# Side-chain swaps in a minibinder against LptC

The target is LptC, the periplasmic protein of the LPS export ABC transporter, from Aquificota.

Target sequence: MLRSLLISLMIIFASYMLRAYVDSFEPTGGEEKIVNRLEGVTIRSYGKGGIEWTIKGRSLEVVGKDVLLKGAELISEEATIRAGEVYIDRNTGKGELLGGIELTSKDLVAKSQRAYMDLREGRFYGDGRIELREGDKKVEGYGFEIRLKPMRVIISKARVNIE

Starting binder sequence: QTVKALRDLGNGNMLIILEKDGKNEIHWFNLGDEDTDYDKFIEAFIKELPEDLAKIAQEVYDEFKEEVDGELTQDEAKELLRKIAAALLAQ

Computed backbone of the complex, before any changes:
């Protein structure tokens, strides 16, 4: 409930920010300017427990029904998620992380090239390769699901290596 | 670092927008959650401000709390954020 509300408001917020930024420009020739991109964005979301999410991007862009973050970093108390690109469907809160993904938590580092995301459920999943490191144990596999609350990782076809 | 805007979006959401060196730092307050500890998240917001702005915001917060008994209500949190934003805009 709270996570899906925040995601919906974040998407609406991005639209408001782009419009507010455009409204601060003086018209230069009567032609309507459409600016759907921000550079160097940091968003701090405040709620029940203080800061709930910090979202950073090298750029933020609205592309149709999607929000695109480049150079993305999604920070919560439970985990930090970095990706080259993040696409979020602003109507559903579902999305895709591309360009190399690193999830870090207290004792856990997970790496993959691509994942799907359901922000309402705090769920990240994919059918590709994943590398998971916890302490001195390394797990590799194909097919994965990661949930944040509580932190839980499932790897479908796994191989465990101890170094 | 300058405050550029305060926006009340309705439905218990407010924004304070800061600009530094052409970059946008957006502080989004979700005040509509019934179990929200408004003092806690306002303190978290102040902690994220640069030292000179944080001092001003802290003074506004402390003065406001002298007039309020107990925990902040949603309406009191909104009023406090408006006062903090006004004080920061005056800088």

All structures and binding outcomes here are computed predictions, not experimental measurements.

## Valine in place of Ile17, phenylalanine in place of Lys40, glutamine in place of Phe45

In the binder's first helix, Phe45 rests against target Tyr46 and Lys40 grazes target Gly49. Ile17, in its second strand, has no steady partner. True or false: this candidate is predicted to outperform the starting design.

False: it falls far short, and the start remains the working design. No reliable pose emerges, so losing the aromatic contact with Tyr46 is only one possible cause.

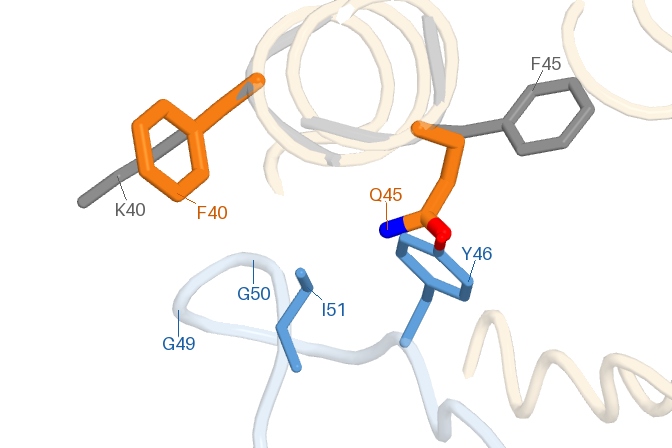
Glutamine in place of Phe45 and phenylalanine in place of Lys40 near target Tyr46 and Gly49, with old side chains gray, new ones orange and target residues blue. Each close-up shows one of several predicted models, with close polar atoms joined by dashes; the text counts only contacts that most of the models share.

## Phenylalanine in place of Ile17, glutamate in place of Ile26

Binder Ile26, in the third strand, touches target Phe13, Met17 and Ile43 and pairs with the backbone of target Thr42 and Arg44. Binder Ile17 lacks a partner. Do these swaps leave the target bound more firmly in the model?

Yes, more firmly, and both are kept. In a shifted pose, Glu26 retains the backbone pairing and forms a salt bridge with target Arg90, which Phe17 also touches. Binder Asn13 gains hydrogen bonds to target Asn91 and Arg120. Engaging Arg90 probably helps, though neither swap is isolated here.

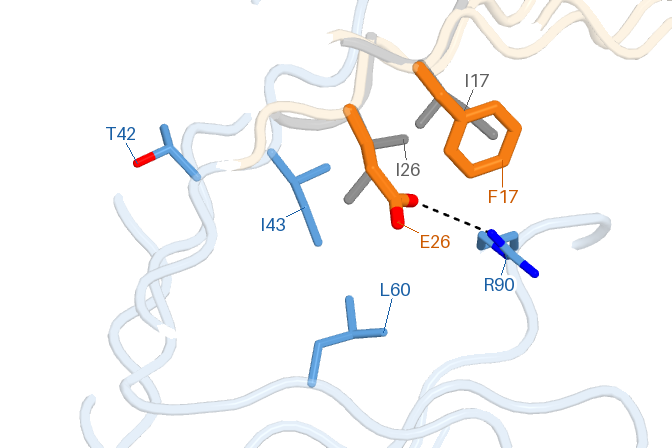
Glutamate in place of Ile26 and phenylalanine in place of Ile17, with target Ile43 and Arg90.

## Tyrosine in place of Asn24, valine in place of Phe29, tyrosine in place of Asp35

In the binder's third strand, Asn24 meets target Leu38 and Thr42, and Phe29 lies against target Tyr46. Loop residue Asp35 brushes target Lys48. What do these swaps do to predicted affinity?

They lower it sharply and are dropped. Without a dependable pose, the contacts cannot say why.

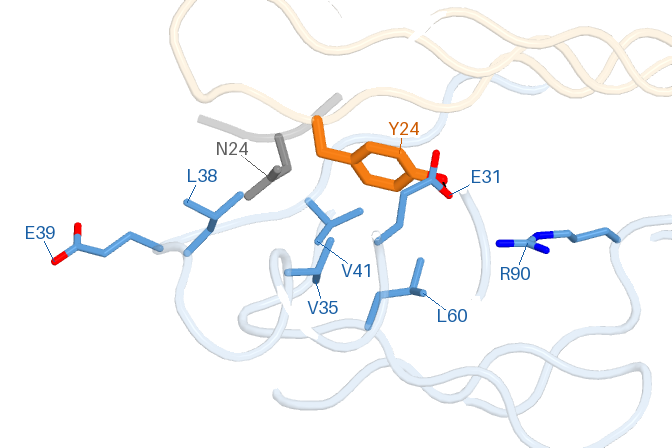
Tyrosine in place of Asn24, with target Leu38, Glu39 and Val41.

## Methionine in place of Phe41

Binder Phe41, in the first helix, sits against target Tyr46 and Gly47. Can this swap be regarded as beneficial for predicted binding?

Yes, greatly, and Met41 joins the working design. It touches the same two residues, while binder Asp33 gains contact with target Lys48. A flexible side chain may fit this spot better than a rigid ring.

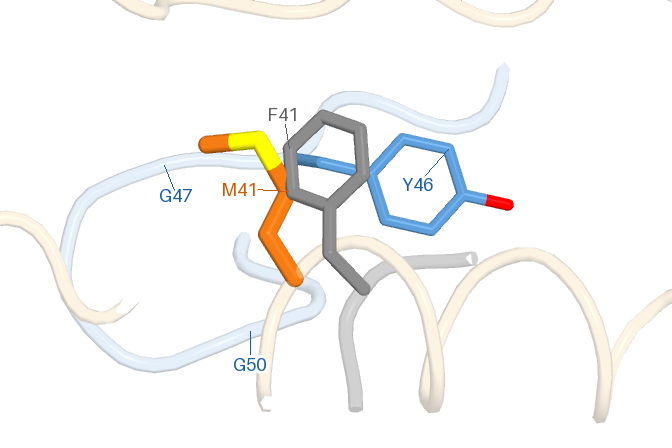
Methionine in place of Phe41, with target Tyr46 and Gly47.

## Arginine in place of Glu19, isoleucine in place of Glu26, alanine in place of Leu89

Binder Glu26 pairs with target Arg90, while binder Glu19 (second strand) and Leu89 (third helix) make no lasting contact. Should this candidate be considered a predicted downgrade?

Yes, a downgrade, so it is set aside. Arg19 only skims target Tyr21. The pose moves, losing the Arg90 salt bridge and binder Asn13's hydrogen bonds, which likely explains the decline.

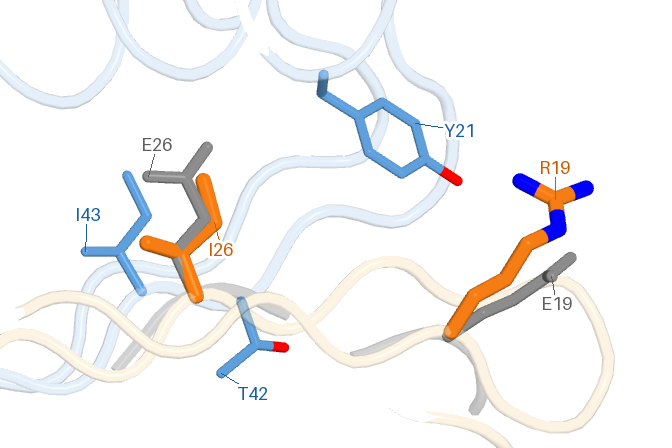
Isoleucine in place of Glu26 and arginine in place of Glu19, with target Tyr21 and Ile43.

## Histidine in place of Leu9, threonine in place of Glu26

Binder Leu9, in the first strand, leans on target Arg90 and Asn91, and binder Glu26 offsets that arginine's charge. True or false: this candidate is expected to outperform the working design.

False: it underperforms and is discarded. The binder resettles with His9 against target Ser24 and Thr26 hydrogen-bonded to target Tyr21. These contacts apparently cannot replace those lost around Arg90.

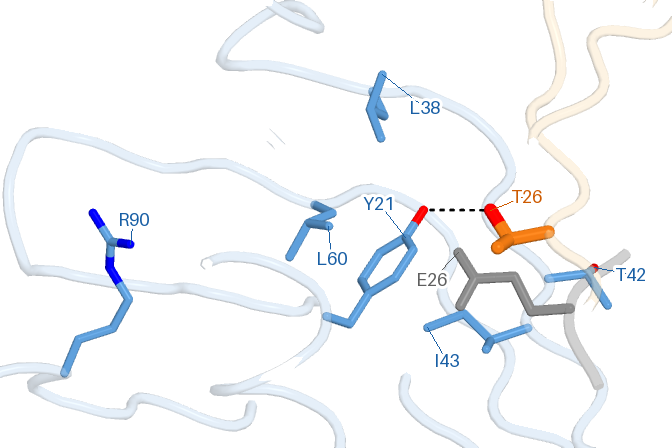
Threonine in place of Glu26, with target Tyr21, Ile43 and Arg90.

## Isoleucine in place of Glu26

Binder Glu26 contacts target Ile43 as well as Arg90. Does this swap alone leave the target held more firmly in the model?

No, far less firmly, so Glu26 stays. Ile26 preserves the backbone pairing and the Ile43 contact, but the salt bridge and binder Asn13's hydrogen bonds vanish as the pose shifts. This suggests that an acid facing Arg90 anchors the arrangement.

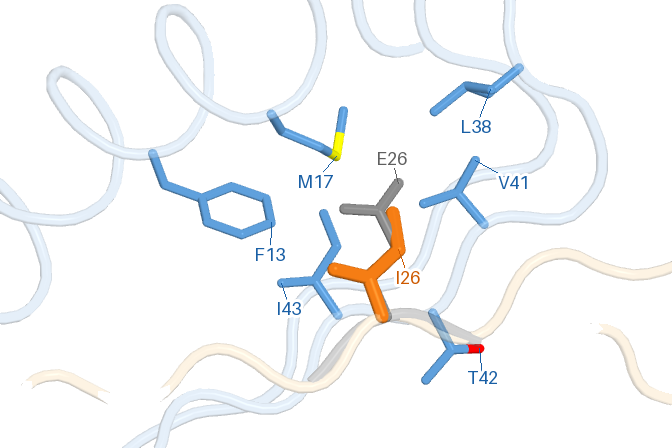
Isoleucine in place of Glu26, with target Val41, Thr42 and Ile43.

## Isoleucine in place of Phe29, tyrosine in place of Ala86

Binder Phe29 touches target Tyr46, while Ala86, in the binder's third helix, has no regular partner. Can these swaps be called beneficial for modelled binding?

No, they are detrimental, and neither is kept. Ile29 still reaches Tyr46, and Tyr86 hydrogen-bonds to target Ser15. Losing the ring at position 29 may outweigh that gain, but the effects cannot be separated.

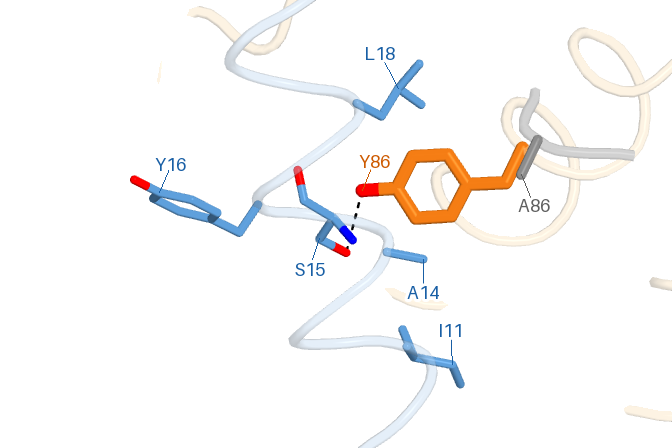
Tyrosine in place of Ala86, with target Ser15 and Tyr16.

## Phenylalanine in place of Glu26

Binder Glu26 supplies the salt bridge to target Arg90. Is an aromatic ring here a predicted downgrade?

Yes, and the working design stands. In an altered pose, Phe26 nestles among target Ala14, Leu38, Val41 and Ile43. The added nonpolar contact seems not to repay the loss of the salt bridge and binder Asn13's hydrogen bonds.

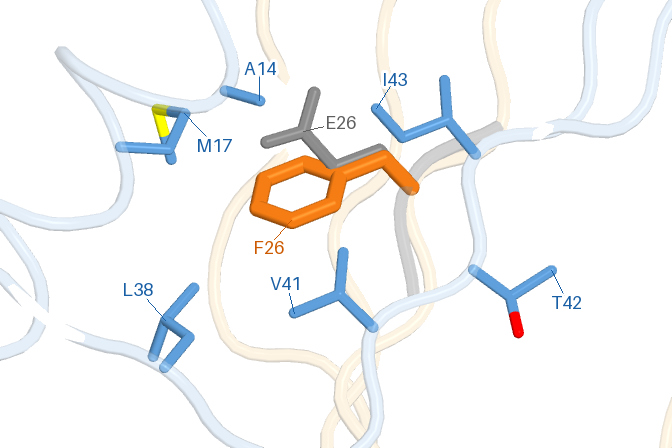
Phenylalanine in place of Glu26, with target Ala14, Leu38, Val41 and Ile43.

## Threonine in place of Ala44

Binder Ala44, in the first helix, fits against target Tyr46 and Gly50. True or false: this swap improves predicted binding.

False: the candidate does worse, and alanine stays. The pose shifts, with Thr44 touching target Tyr46 and Ile51 and binder Thr36 leaving target Lys48. A branched side chain may be too bulky here.

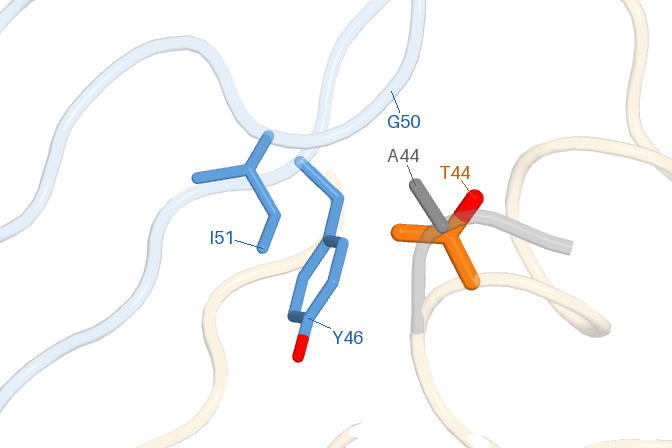
Threonine in place of Ala44, with target Tyr46, Gly50 and Ile51.

## Glutamate in place of Leu15, isoleucine in place of Glu26, alanine in place of Leu89

Binder Leu15, in the second strand, lies against target Arg90, the partner of binder Glu26. Binder Leu89 has no steady contact. Is the target expected to be bound more firmly after these swaps?

Yes, more firmly, and all three enter the working design. In the new pose, Glu15 takes over the Arg90 salt bridge, Ile26 touches target Ile43, and Ala89 meets target Gly29. Binder Arg7 pairs with target Glu32, and binder Asn13 keeps its hydrogen bonds. Since Ile26 alone does badly, the likely lesson is that Arg90 needs an acidic partner, which either position can supply.

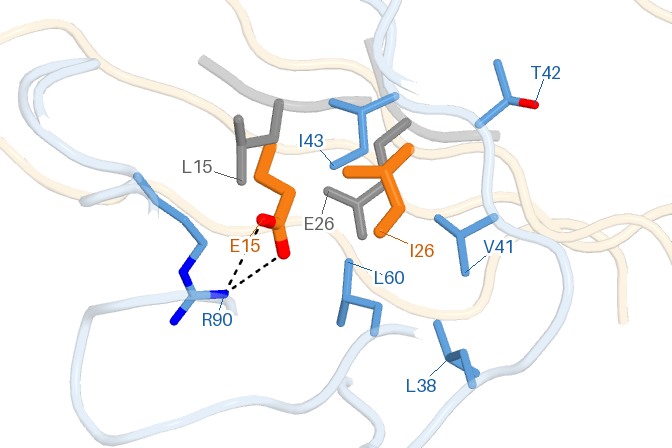
Isoleucine in place of Glu26 and glutamate in place of Leu15, with target Ile43 and Arg90.

## Methionine in place of Leu9, methionine in place of Glu25, arginine in place of Lys78

Binder Leu9 contacts target Arg90 and Asn91, and third-strand Glu25 forms a salt bridge with target Arg44. Binder Lys78, in the third helix, has no stable partner. What happens to computed affinity?

It falls, and the swaps are dropped. Met25 touches target Thr42 and Arg44 without pairing charges, Met9 scarcely reaches the target, and Arg78 remains unengaged. Either methionine could be responsible.

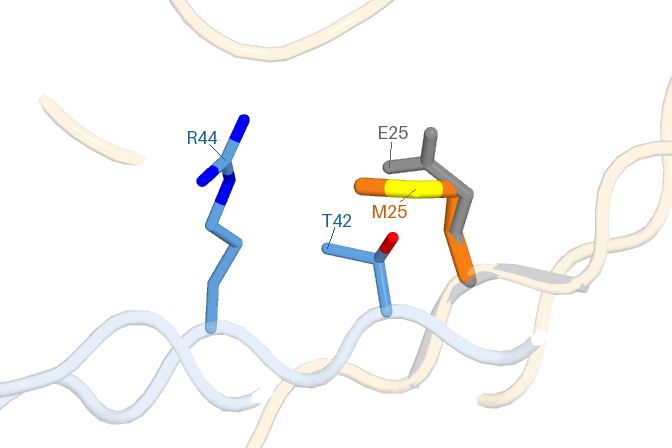
Methionine in place of Glu25, with target Thr42 and Arg44.

## Glutamate in place of Arg7, lysine in place of Asp35, histidine in place of Ala86

Binder Arg7, in the first strand, pairs with target Glu32 but sits near the like-charged target Arg90. Binder Asp35 pairs with target Lys48, and binder Ala86 grazes target Thr28. Are these swaps predicted to be beneficial?

No, they are detrimental and are not kept. Glu7 bridges to Arg90, His86 touches target Leu5, and Lys35 hardly meets Lys48. A second acid for Arg90 probably cannot make up for the broken charge pairs.

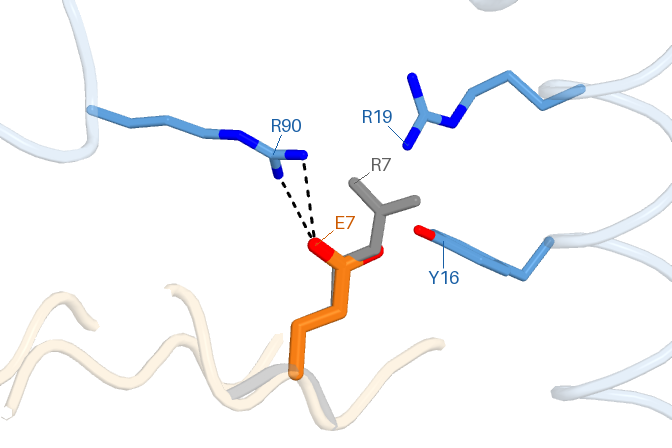
Glutamate in place of Arg7, with target Arg19 and Arg90.

## Isoleucine in place of Arg7, proline in place of His27, glutamate in place of Gln74

Binder His27, in the third strand, rests on target Arg44 and hydrogen-bonds to target Tyr46. Binder Arg7 pairs with target Glu32, while third-helix Gln74 has no steady contact. Should we expect a downgrade?

Yes, a large one, so the working design is unchanged. The pose moves, Pro27 loses the hydrogen bond, Ile7 loses the salt bridge, and Glu74 finds no partner. Proline may also distort the strand that pairs with the target.

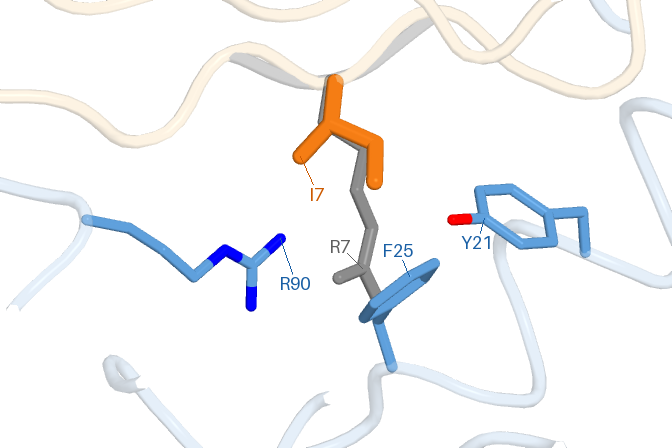
Isoleucine in place of Arg7, with target Phe25 and Arg90.

## Tyrosine in place of Leu6, threonine in place of Ile26

Binder Leu6, in the first strand, touches target Thr28, and binder Ile26 touches target Ile43. True or false: this candidate beats the working design in predicted binding.

False: it trails far behind and is discarded. Tyr6 merely brushes target Glu26, and binder Arg7 loses its salt bridge. Thr26 keeps isoleucine's contacts, though its hydroxyl may suit the nonpolar surroundings poorly. Either swap could contribute.

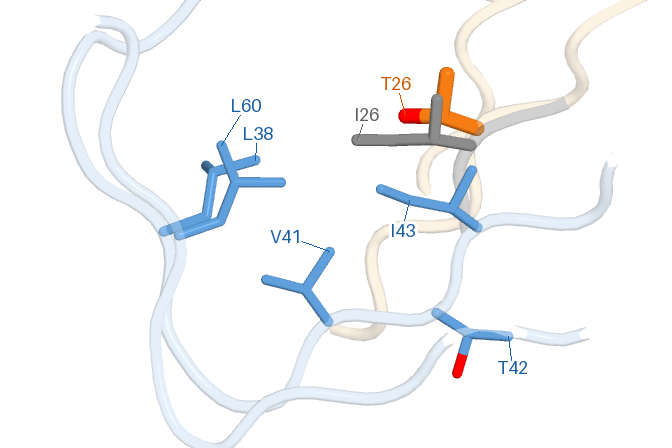
Threonine in place of Ile26, with target Leu38, Val41 and Ile43.

## Glutamine in place of Leu6, serine in place of Asn24, glutamine in place of Ala86

Binder Leu6 and, faintly, Ala86 touch target Thr28. Binder Asn24 meets target Leu38 and hydrogen-bonds to the backbone of target Glu39 and Thr42. Do these swaps tighten the modelled hold on the target?

No, they loosen it, and none is kept. The pose shifts, neither glutamine finds a steady partner, and Ser24 retains only the Thr42 backbone bond. The lost side-chain contacts plausibly account for this.

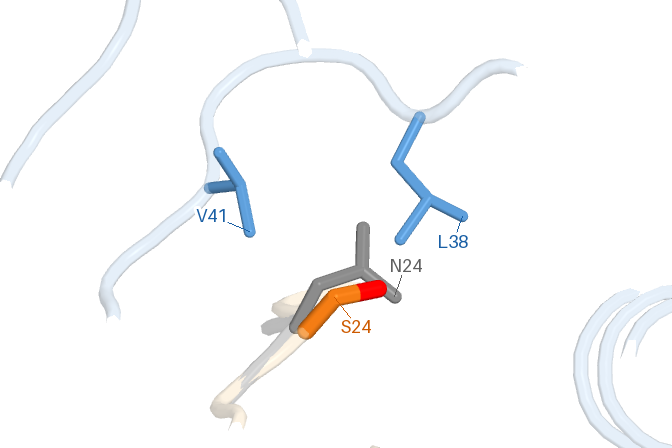
Serine in place of Asn24, with target Leu38 and Val41.

## What the predictions favor

The best design overall, predicted to bind far better than the start, carries Glu15, Phe17, Met41 and Ala89, with position 26 back at isoleucine.

Final binder sequence: QTVKALRDLGNGNMEIFLEKDGKNEIHWFNLGDEDTDYDKMIEAFIKELPEDLAKIAQEVYDEFKEEVDGELTQDEAKELLRKIAAALAAQ

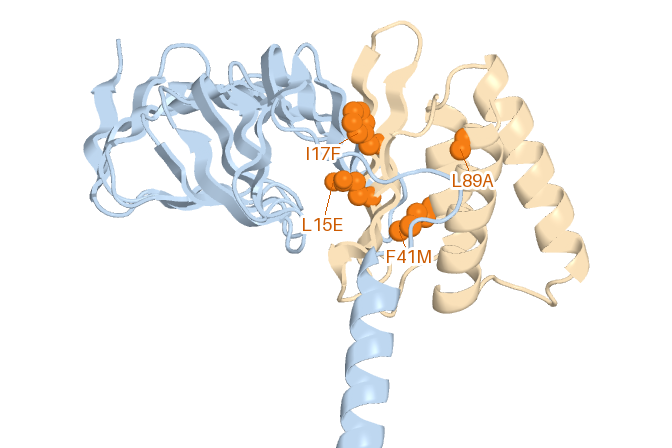
The final complex, with the target pale blue, the binder pale orange and side chains that differ from the start as orange spheres.

The predictions favor a binder whose third strand, from Asn24 to Asn30, pairs backbone to backbone with target Thr42, Arg44 and Tyr46, while binder Trp28 covers target Ile43, Val67 and Ile88. Binder His27, Phe29 and Phe45 surround target Tyr46. Beside them, flexible methionine is preferred at position 41 and small alanine at 44.

They also favor an acid facing target Arg90. The best arrangement has glutamate at binder position 15, nonpolar side chains at 17 and 26, and Asn13 bonded to target Asn91 and Arg120. Binder Arg7, Glu25 and Asp35 complement target Glu32, Arg44 and Lys48, respectively.

The clearest things to avoid are leaving target Arg90 without an acid and putting threonine at binder position 44. Combined swaps also argue, less directly, against proline in the pairing strand, broken salt bridges, and removing the rings around target Tyr46.